Student: The target is a histidine kinase from Pseudomonas, possibly just one domain of it.

Target sequence: MSWNPRQLSARQSLMDSRTRMIDIQECLDHLELIPCDVDATQCLARHIRWLALSADTALLASTNGFCLELYNLINTPRFDKKMNDTTLQTLKKCCNLLAWQLELTNPRTGILHMDRREEIILLSELKKSLKSTLTITTRSFKTARLLTL

Starting minibinder sequence: DAEEIFLRVARRFLKEELSLGSLSKRRQALSILRKLRRRLRRVDDDDEESIEVIVESAMNDFRELREA

Modelled complex:
């Protein structure tokens, strides 16, 4: 089997995406030490955006939706202020799963033999964590007033 | 070739432990796999002895990770 230019470019894109996951994991490790670091949060969003744009190739079709959903969730004006420990841990699980998906993607065919149940569960948990942060803040204010009465 | 060998090992890692493992172990297993891929790329596909040593090393690292 020989590689044509389109296959070589797609393989390189997959390899670049795998390397970028290392940078993403470094950003997440930094955020665990220094939560709400705006620069690290923006760096993370930039890397995930690059993955989502790269995942629009035939080899990365299986991960494209996951990358886009992650980007849409974290590319918000105050995500750095919404990052609590629960959100960070869930995001670390999402990015670890994405790293596995990329490592197990067949560079010849783009086929990925992983079911999507964990992906769906983690995205749901991430969305709930982001909503609960806003809801908990409102509820905590109301609860704090009630408890002091 | 090297990628097919890598994928067989990686699928074995995934099948055997990672659905049940902690995030820390899943990250370490991924590090082992990335090292395996790098080492496999540095040897000729015909060098079966080196390939066997490299794969055995990764399988031993994974076994030690499971037992920790």
């Amino acid at each position: 089997m020989s590689w044509n230019p389109r296959q070589l470019s797609a393989r390189q894109s997959l390899m670049d995406s795998r390397t970028r996951m290392i940078d993403i994991q470094e950003c997440l490790d930094h955020l665990e030490l220094i939560p709400c670091d705006v620069d690290a949060t923006q760096c993370l969003a930039r890397h995930i955006r690059w993955l989502a744009l790269s995942a629009d190739t035939a080899l990365l079709a299986s991960t494209n939706g996951f990358c886009l959903e992650l980007y849409n969730l974290i590319n918000t004006p105050r995500f750095d202020k919404k990052m609590n420990d629960t959100t960070l841990q869930t995001l670390k699980k999402c990015c670890n799963l994405l790293a596995w998906q990329l490592e197990l993607t067949n560079p010849r065919t783009g086929i990925l033999h992983m079911d999507r149940r964990e992906e769906i569960i983690l995205l749901s948990e991430l969305k709930k964590s982001l909503k609960s942060t806003l809801t908990i803040t409102t509820r905590s204010f109301k609860t704090a007033r009630l408890l002091t009465l | 070739d090297a990628e097919e060998i890598f994928l067989r090992v990686a699928r074995r890692f995934l099948k055997e432990e990672l659905s049940l493992g902690s995030l820390s172990k899943r990250r370490q297993a991924l590090s082992i796999l990335r090292k395996l891929r790098r080492r496999l790329r540095r040897v000729d596909d015909d060098d079966e002895e080196s390939i066997e040593v490299i794969v055995e090393s990764a399988m031993n690292d994974f076994r030690e990770l499971r037992e920790a």

Tutor: Every structure and binding effect we discuss is a computed prediction, not an experimental finding.

Student: Tell me whether Glu3Ser + Leu30Arg affects how the binder binds the target.

Tutor: It seems to: predicted binding weakens greatly, with no reliable bound pose. In the starting design, our first reference, binder Glu3 in helix 1 forms a salt bridge with target Arg18 and rests against Pro107. Binder Leu30 in helix 2 lies against target Ala99, Trp100 and Glu103. Losing the bridge or pushing a charge into that partly nonpolar site could each be costly.

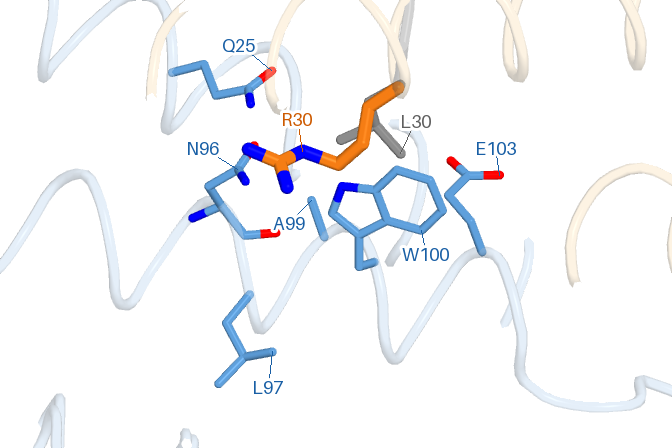
Leu30Arg laid onto the reference pose near target Ala99, Trp100 and Glu103, with the old side chain gray, the new one orange and target residues blue. These views use one predicted model apiece and draw its polar contacts as dashes; only those that persist from model to model count as bonds in the text.

Student: Consider Phe6Ala + Leu23Ala. Does it raise, lower, or preserve binding?

Tutor: It lowers predicted binding. Binder Phe6 only grazes target Glu103, and alanine there makes no lasting contact. Binder Leu23 nestles against target Lys92, Lys93 and Asn96, whereas alanine just brushes the last two. Lysine's long carbon chain offers nonpolar surface, so losing the leucine may matter more.

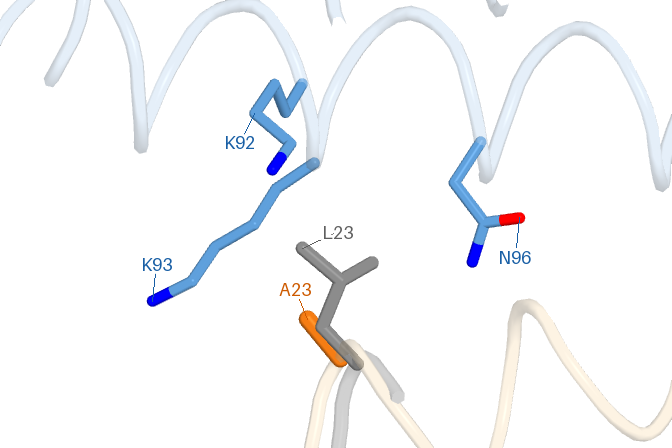
Leu23Ala beside target Lys92, Lys93 and Asn96.

Student: Give a verdict on Leu18Arg + Arg27Gln: tighter, looser, or same binding?

Tutor: Tighter, as modelled, so this variant becomes the reference. Binder position 18 gives up its contact with target Trp100. Binder Arg27 has a salt bridge with target Asp29 but sits near the positive Lys92; glutamine instead hydrogen-bonds to target Gln25. Relief of that repulsion may help, though neither mutation can be credited alone.

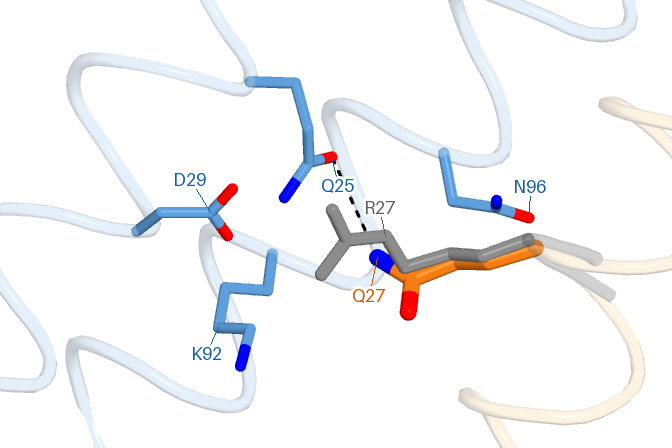
Arg27Gln among target Gln25, Asp29, Lys92 and Asn96.

Student: Could Ala10Asp + Ala29Tyr weaken the interaction?

Tutor: Yes, it likely weakens it severely, and no dependable pose emerges. In the reference, binder Ala10 touches target Leu104 and binder Ala29 touches target Trp100. Aspartate would put a charge against a greasy surface, and tyrosine may be too large for its space.

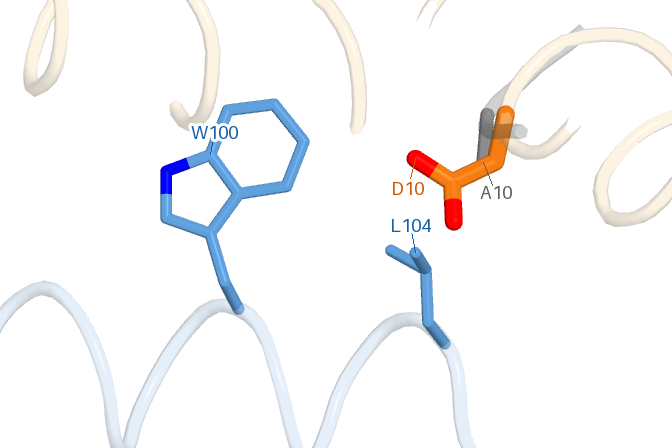
Ala10Asp laid onto the reference pose near target Trp100 and Leu104.

Student: Does Leu7Pro + Leu14Phe weaken the interaction between binder and target?

Tutor: Yes, it is predicted to. Binder Phe14 keeps the leucine's contacts with target Trp100, Leu104 and Met114 and adds Leu97. But binder Pro7 loses hold of target Leu104 and Asn106, and nearby contacts slip too. Proline lacks the backbone hydrogen a helix needs, so a disturbed helix 1 is the likelier cause.

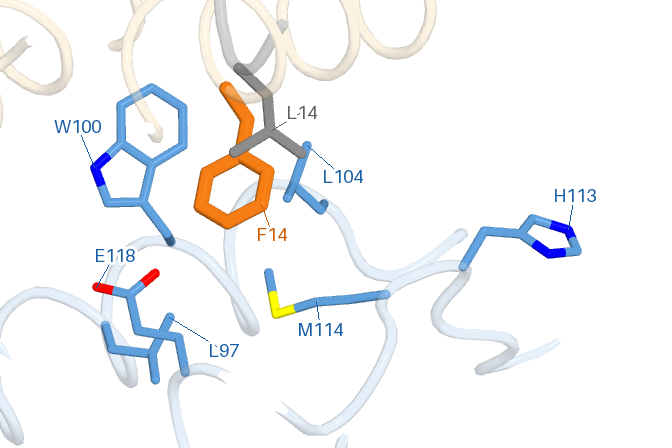
Leu14Phe among target Leu97, Trp100, Leu104 and Met114.

Student: Tell me whether Leu7Trp + Leu23Gln affects binding.

Tutor: It seems to: computed binding drops sharply, leaving no trustworthy pose. Tryptophan may crowd the spot where binder Leu7 meets target Leu104 and Asn106. Glutamine makes binder position 23 polar where leucine covers target Lys92 and Lys93. Either could be responsible.

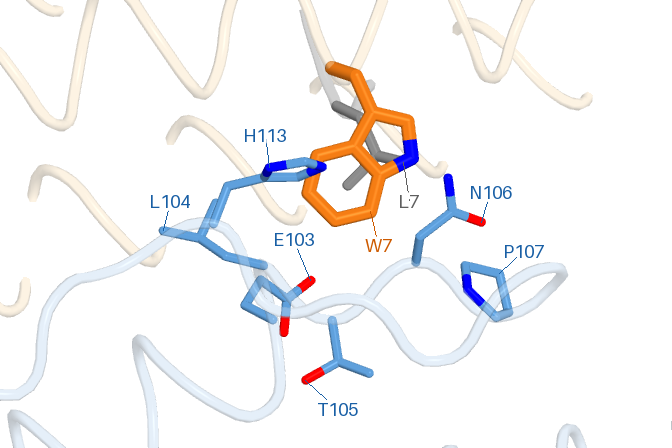
Leu7Trp near target Leu104, Asn106 and Pro107.

Student: Consider Ala29Val + Arg34Lys. Does it raise, lower, or preserve binding?

Tutor: It lowers it in the model. Binder Val29 touches target Trp100 as alanine does. Binder Lys34 still meets target Glu103, but without arginine's salt bridge, and binder Ala10 and Phe13 lose their nonpolar contacts. Arginine's longer reach and broad charged tip may suit that glutamate better.

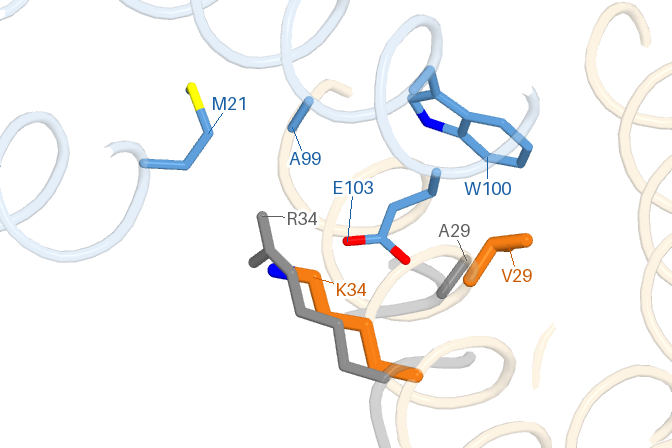
Arg34Lys and Ala29Val near target Trp100 and Glu103.

Student: Your verdict on Leu7Tyr + Ala10Met: tighter, looser, or the same?

Tutor: Much looser, by prediction, and the binder finds no convincing pose. Both binder positions face target Leu104 from successive turns of helix 1. Enlarging them together probably overfills the space, so extra hydrophobic bulk is not automatically useful.

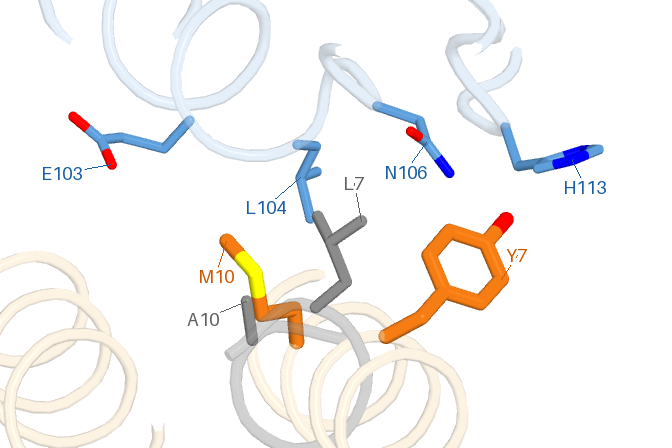
Leu7Tyr and Ala10Met near target Leu104 and Asn106.

Student: Could Glu3Asp + Leu14Tyr weaken the interaction?

Tutor: Unlikely; it is expected to strengthen it, and this becomes the reference. Binder Asp3 stays against target Pro107. Binder Tyr14 keeps the contacts with target Trp100, Leu104 and Met114, while its hydroxyl hydrogen-bonds to Glu118. A ring with a polar tip suits a nonpolar patch edged by an acid. Still, some contacts with target Leu104 and Glu103 lapse, and the tyrosine's share of the gain is unknown.

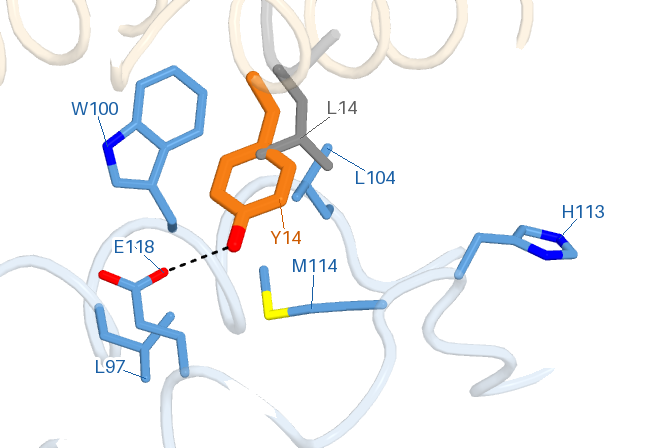
Leu14Tyr among target Trp100, Leu104, Met114 and Glu118.

Student: Does Asp3Trp + Phe13Leu weaken the interaction?

Tutor: Yes, the modelled interaction weakens. Binder Trp3 keeps the contact with target Pro107 and also reaches the target's own Trp3. Binder Leu13 touches target Trp100, as the phenylalanine does. The contacts don't explain this loss.

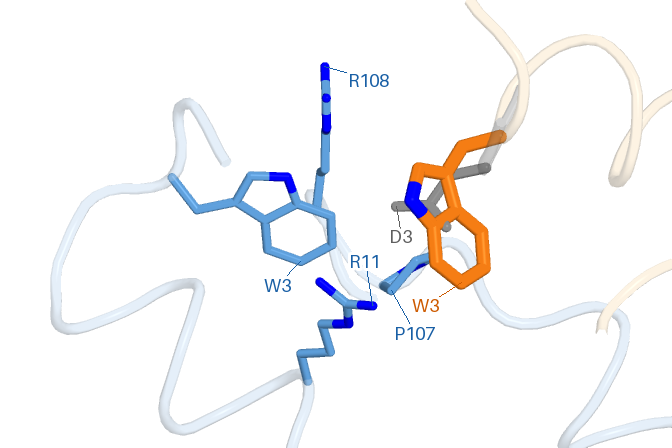
Asp3Trp near target Trp3, Pro107 and Arg108.

Student: Tell me whether Gln27Ala + Arg37Gln affects binding.

Tutor: It seems to: predicted binding weakens. Binder Ala27 cannot keep the hydrogen bond to target Gln25. Binder Gln37 touches target Met15 and hydrogen-bonds to target Arg18, removing a repulsion, but it gives up the salt bridge to target Glu103. That bridge may be worth more than the repulsion costs.

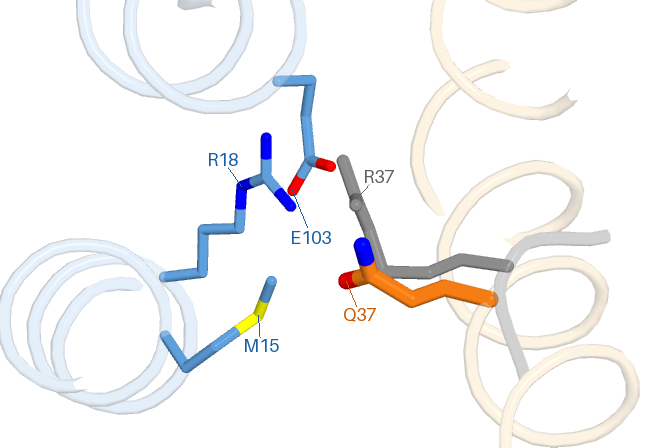
Arg37Gln beside target Met15, Arg18 and Glu103.

Student: Consider Leu33Ala + Arg41Glu. Does it raise, lower, or preserve binding?

Tutor: It raises predicted binding, and both mutations carry into the new reference. Binder Ala33 still touches target Trp100, and binder Arg34 gains close contact with target Glu103, though binder Phe13 and Ala29 ease away from Trp100. Binder Glu41 has no persistent partner, but it replaces an arginine that sits near target Arg11. Removing that repulsion plausibly contributes.

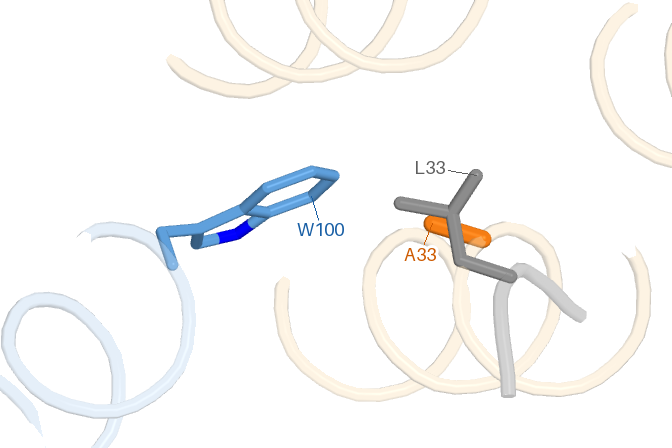
Leu33Ala beside target Trp100.

Student: Give a verdict on Phe6Asn + Glu48Arg: tighter, looser, or the same?

Tutor: About the same, as computed, so the reference stays. Binder Asn6 drops phenylalanine's contact with target Glu103, and binder position 48, in helix 3, has no regular target contact with either charge. The ring at position 6 seems dispensable, which points toward Leu23Ala as the cause of the earlier loss.

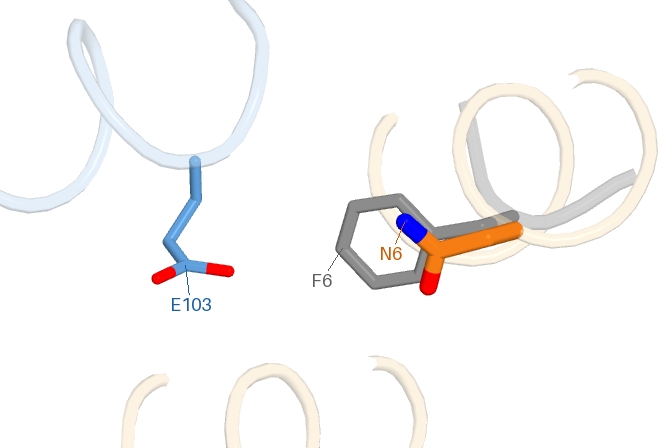
Phe6Asn near target Glu103.

Student: Could Leu30Met + Ala33Val weaken the interaction?

Tutor: Unlikely; predicted binding stays similar. Binder Met30 keeps target Ala99 and Trp100, binder Val33 keeps Trp100, and both reach Glu103. Meanwhile binder Tyr14 loses its contact with target Leu97 and its hydrogen bond to Glu118. Modest nonpolar swaps appear tolerated here, but neither is kept.

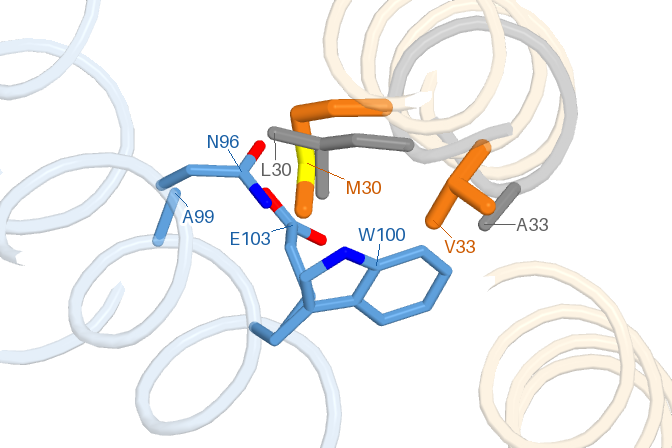
Leu30Met and Ala33Val near target Ala99, Trp100 and Glu103.

Student: Does Arg11Gly + Gln27Glu weaken the interaction?

Tutor: No, the modelled interaction is essentially unaffected. Binder position 11 only skims target Leu104 before and after. In this reference binder Gln27 merely brushes target Gln25, Lys92 and Asn96, as does glutamate. Binder Glu17's hydrogen bond to target Asn96 and binder Arg26's salt bridge to target Glu118 disappear without evident cost.

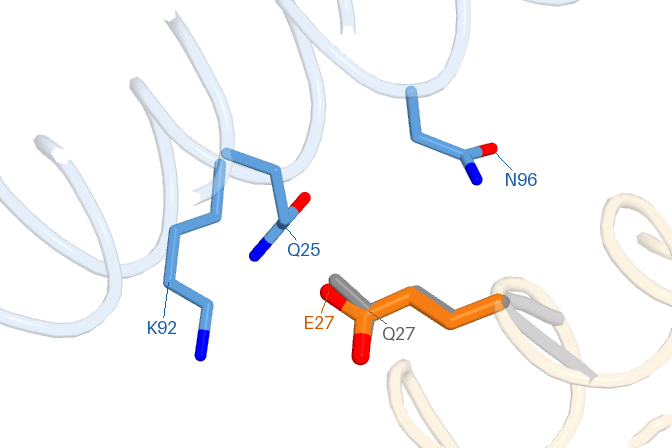
Gln27Glu near target Gln25, Lys92 and Asn96.

Student: Tell me whether Arg11Lys + Tyr14Ala affects binding.

Tutor: It doesn't appear to; the prediction is about level. Binder Lys11 stays at the fringe, near target Leu104 and His113. Binder Ala14 keeps target Trp100 but loses Leu97, Leu104, Met114 and the hydrogen bond to Glu118. The contacts don't explain why so large a trim is tolerated, and it cautions against crediting the tyrosine for the earlier gain.

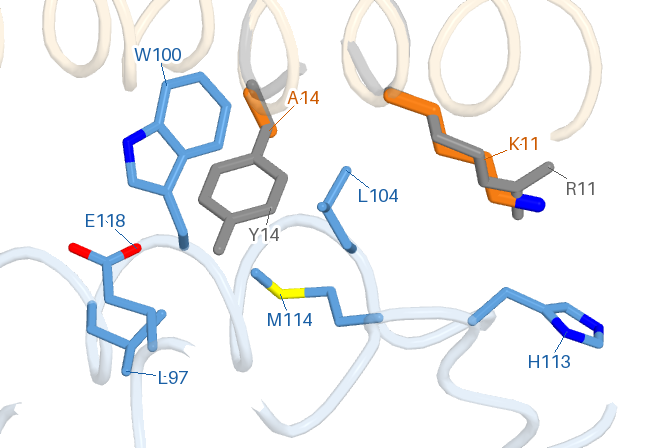
Tyr14Ala and Arg11Lys near target Trp100, Leu104, His113 and Glu118.

Student: Consider Phe6Arg + Ala29Val. Does it raise, lower, or preserve binding?

Tutor: It preserves predicted binding. Binder Arg6 forms a salt bridge with target Glu103 and a hydrogen bond to its backbone, but approaches the positive target Arg18, so the effects may cancel. Binder Val29 sits more snugly against target Trp100. Its tolerance here suggests Arg34Lys was the costlier half of that earlier pair.

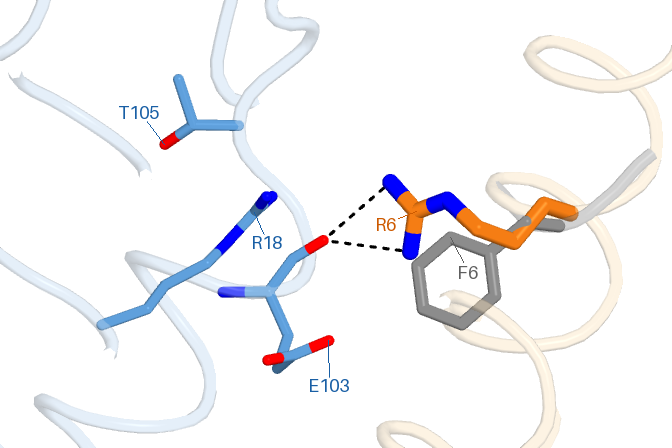
Phe6Arg near target Arg18, Glu103 and Thr105.

Student: Your verdict on Phe6Tyr + Arg37Met: tighter, looser, or the same?

Tutor: Looser, the model says. Binder Tyr6 gains a hydrogen bond to target Glu103, but binder Met37 loses the salt bridge to it and hardly reaches target Arg18. Both variants that replace Arg37 fare worse, while position 6 accepts quite different residues, so the lost bridge is the likelier cause.

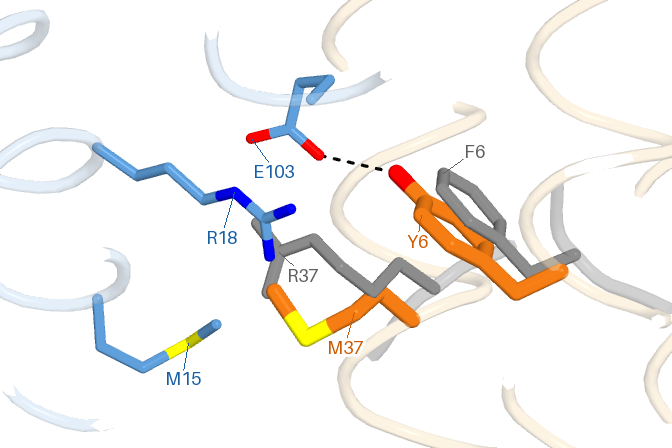
Arg37Met and Phe6Tyr near target Met15, Arg18 and Glu103.

Student: Could Arg18Lys + Gln27Glu weaken the interaction?

Tutor: Unlikely; expected binding stays similar, and the reference is unchanged. Binder Arg18 only grazes target Asp115 and Glu118, while lysine forms a salt bridge with Glu118. Binder Glu27 again makes only glancing contact. A bridge at the edge may gain little over contact with water.

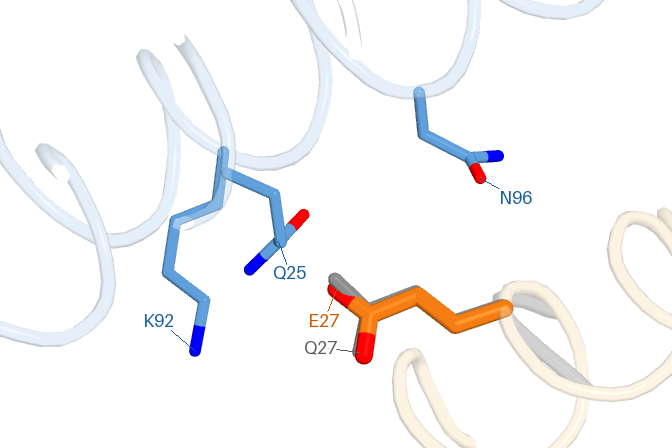
Gln27Glu beside target Gln25, Lys92 and Asn96.

Student: Which design is best overall?

Tutor: The one carrying Glu3Asp + Leu14Tyr + Leu18Arg + Arg27Gln + Leu33Ala + Arg41Glu. It is predicted to bind far better than the starting design, with a confidently modelled interface.

Final sequence: DADEIFLRVARRFYKEERSLGSLSKRQQALSIARKLRRRLERVDDDDEESIEVIVESAMNDFRELREA

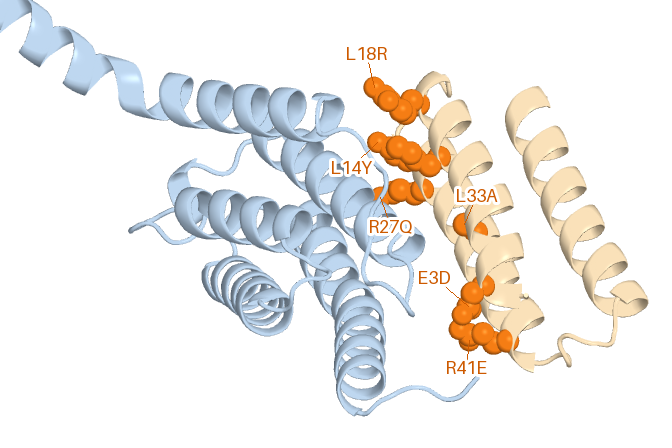
The whole final complex, with the target pale blue, the binder pale orange and side chains that differ from the start as orange spheres.

Student: So what does this target want from a binder?

Tutor: The predictions favor well-fitted nonpolar side chains along the target helix bearing Trp100 and Leu104. That means binder Leu7 against target Leu104 and Asn106, leucine or methionine at binder position 30 against Ala99 and Trp100, and alanine or valine at binder positions 29 and 33. Binder Leu23 covers target Lys92 and Lys93. Binder Tyr14 fills the patch by target Met114, although alanine is tolerated.

Among polar contacts, they favor binder Arg34 and Arg37 paired with target Glu103. Binder Glu17 also hydrogen-bonds to target Asn96 and Trp100, and binder Arg26 pairs with target Glu118, though neither is mutated here. Glutamine or glutamate suits binder position 27, and glutamate suits 41, both near positive target residues. Binder positions 6, 11 and 48 look permissive.

The predictions disfavor proline or large rings at binder position 7, bulk or charge at 10, tyrosine at 29, arginine at 30, small or polar residues at 23, and giving up either salt bridge to target Glu103. Since mutations come in pairs, each of these preferences is an inference.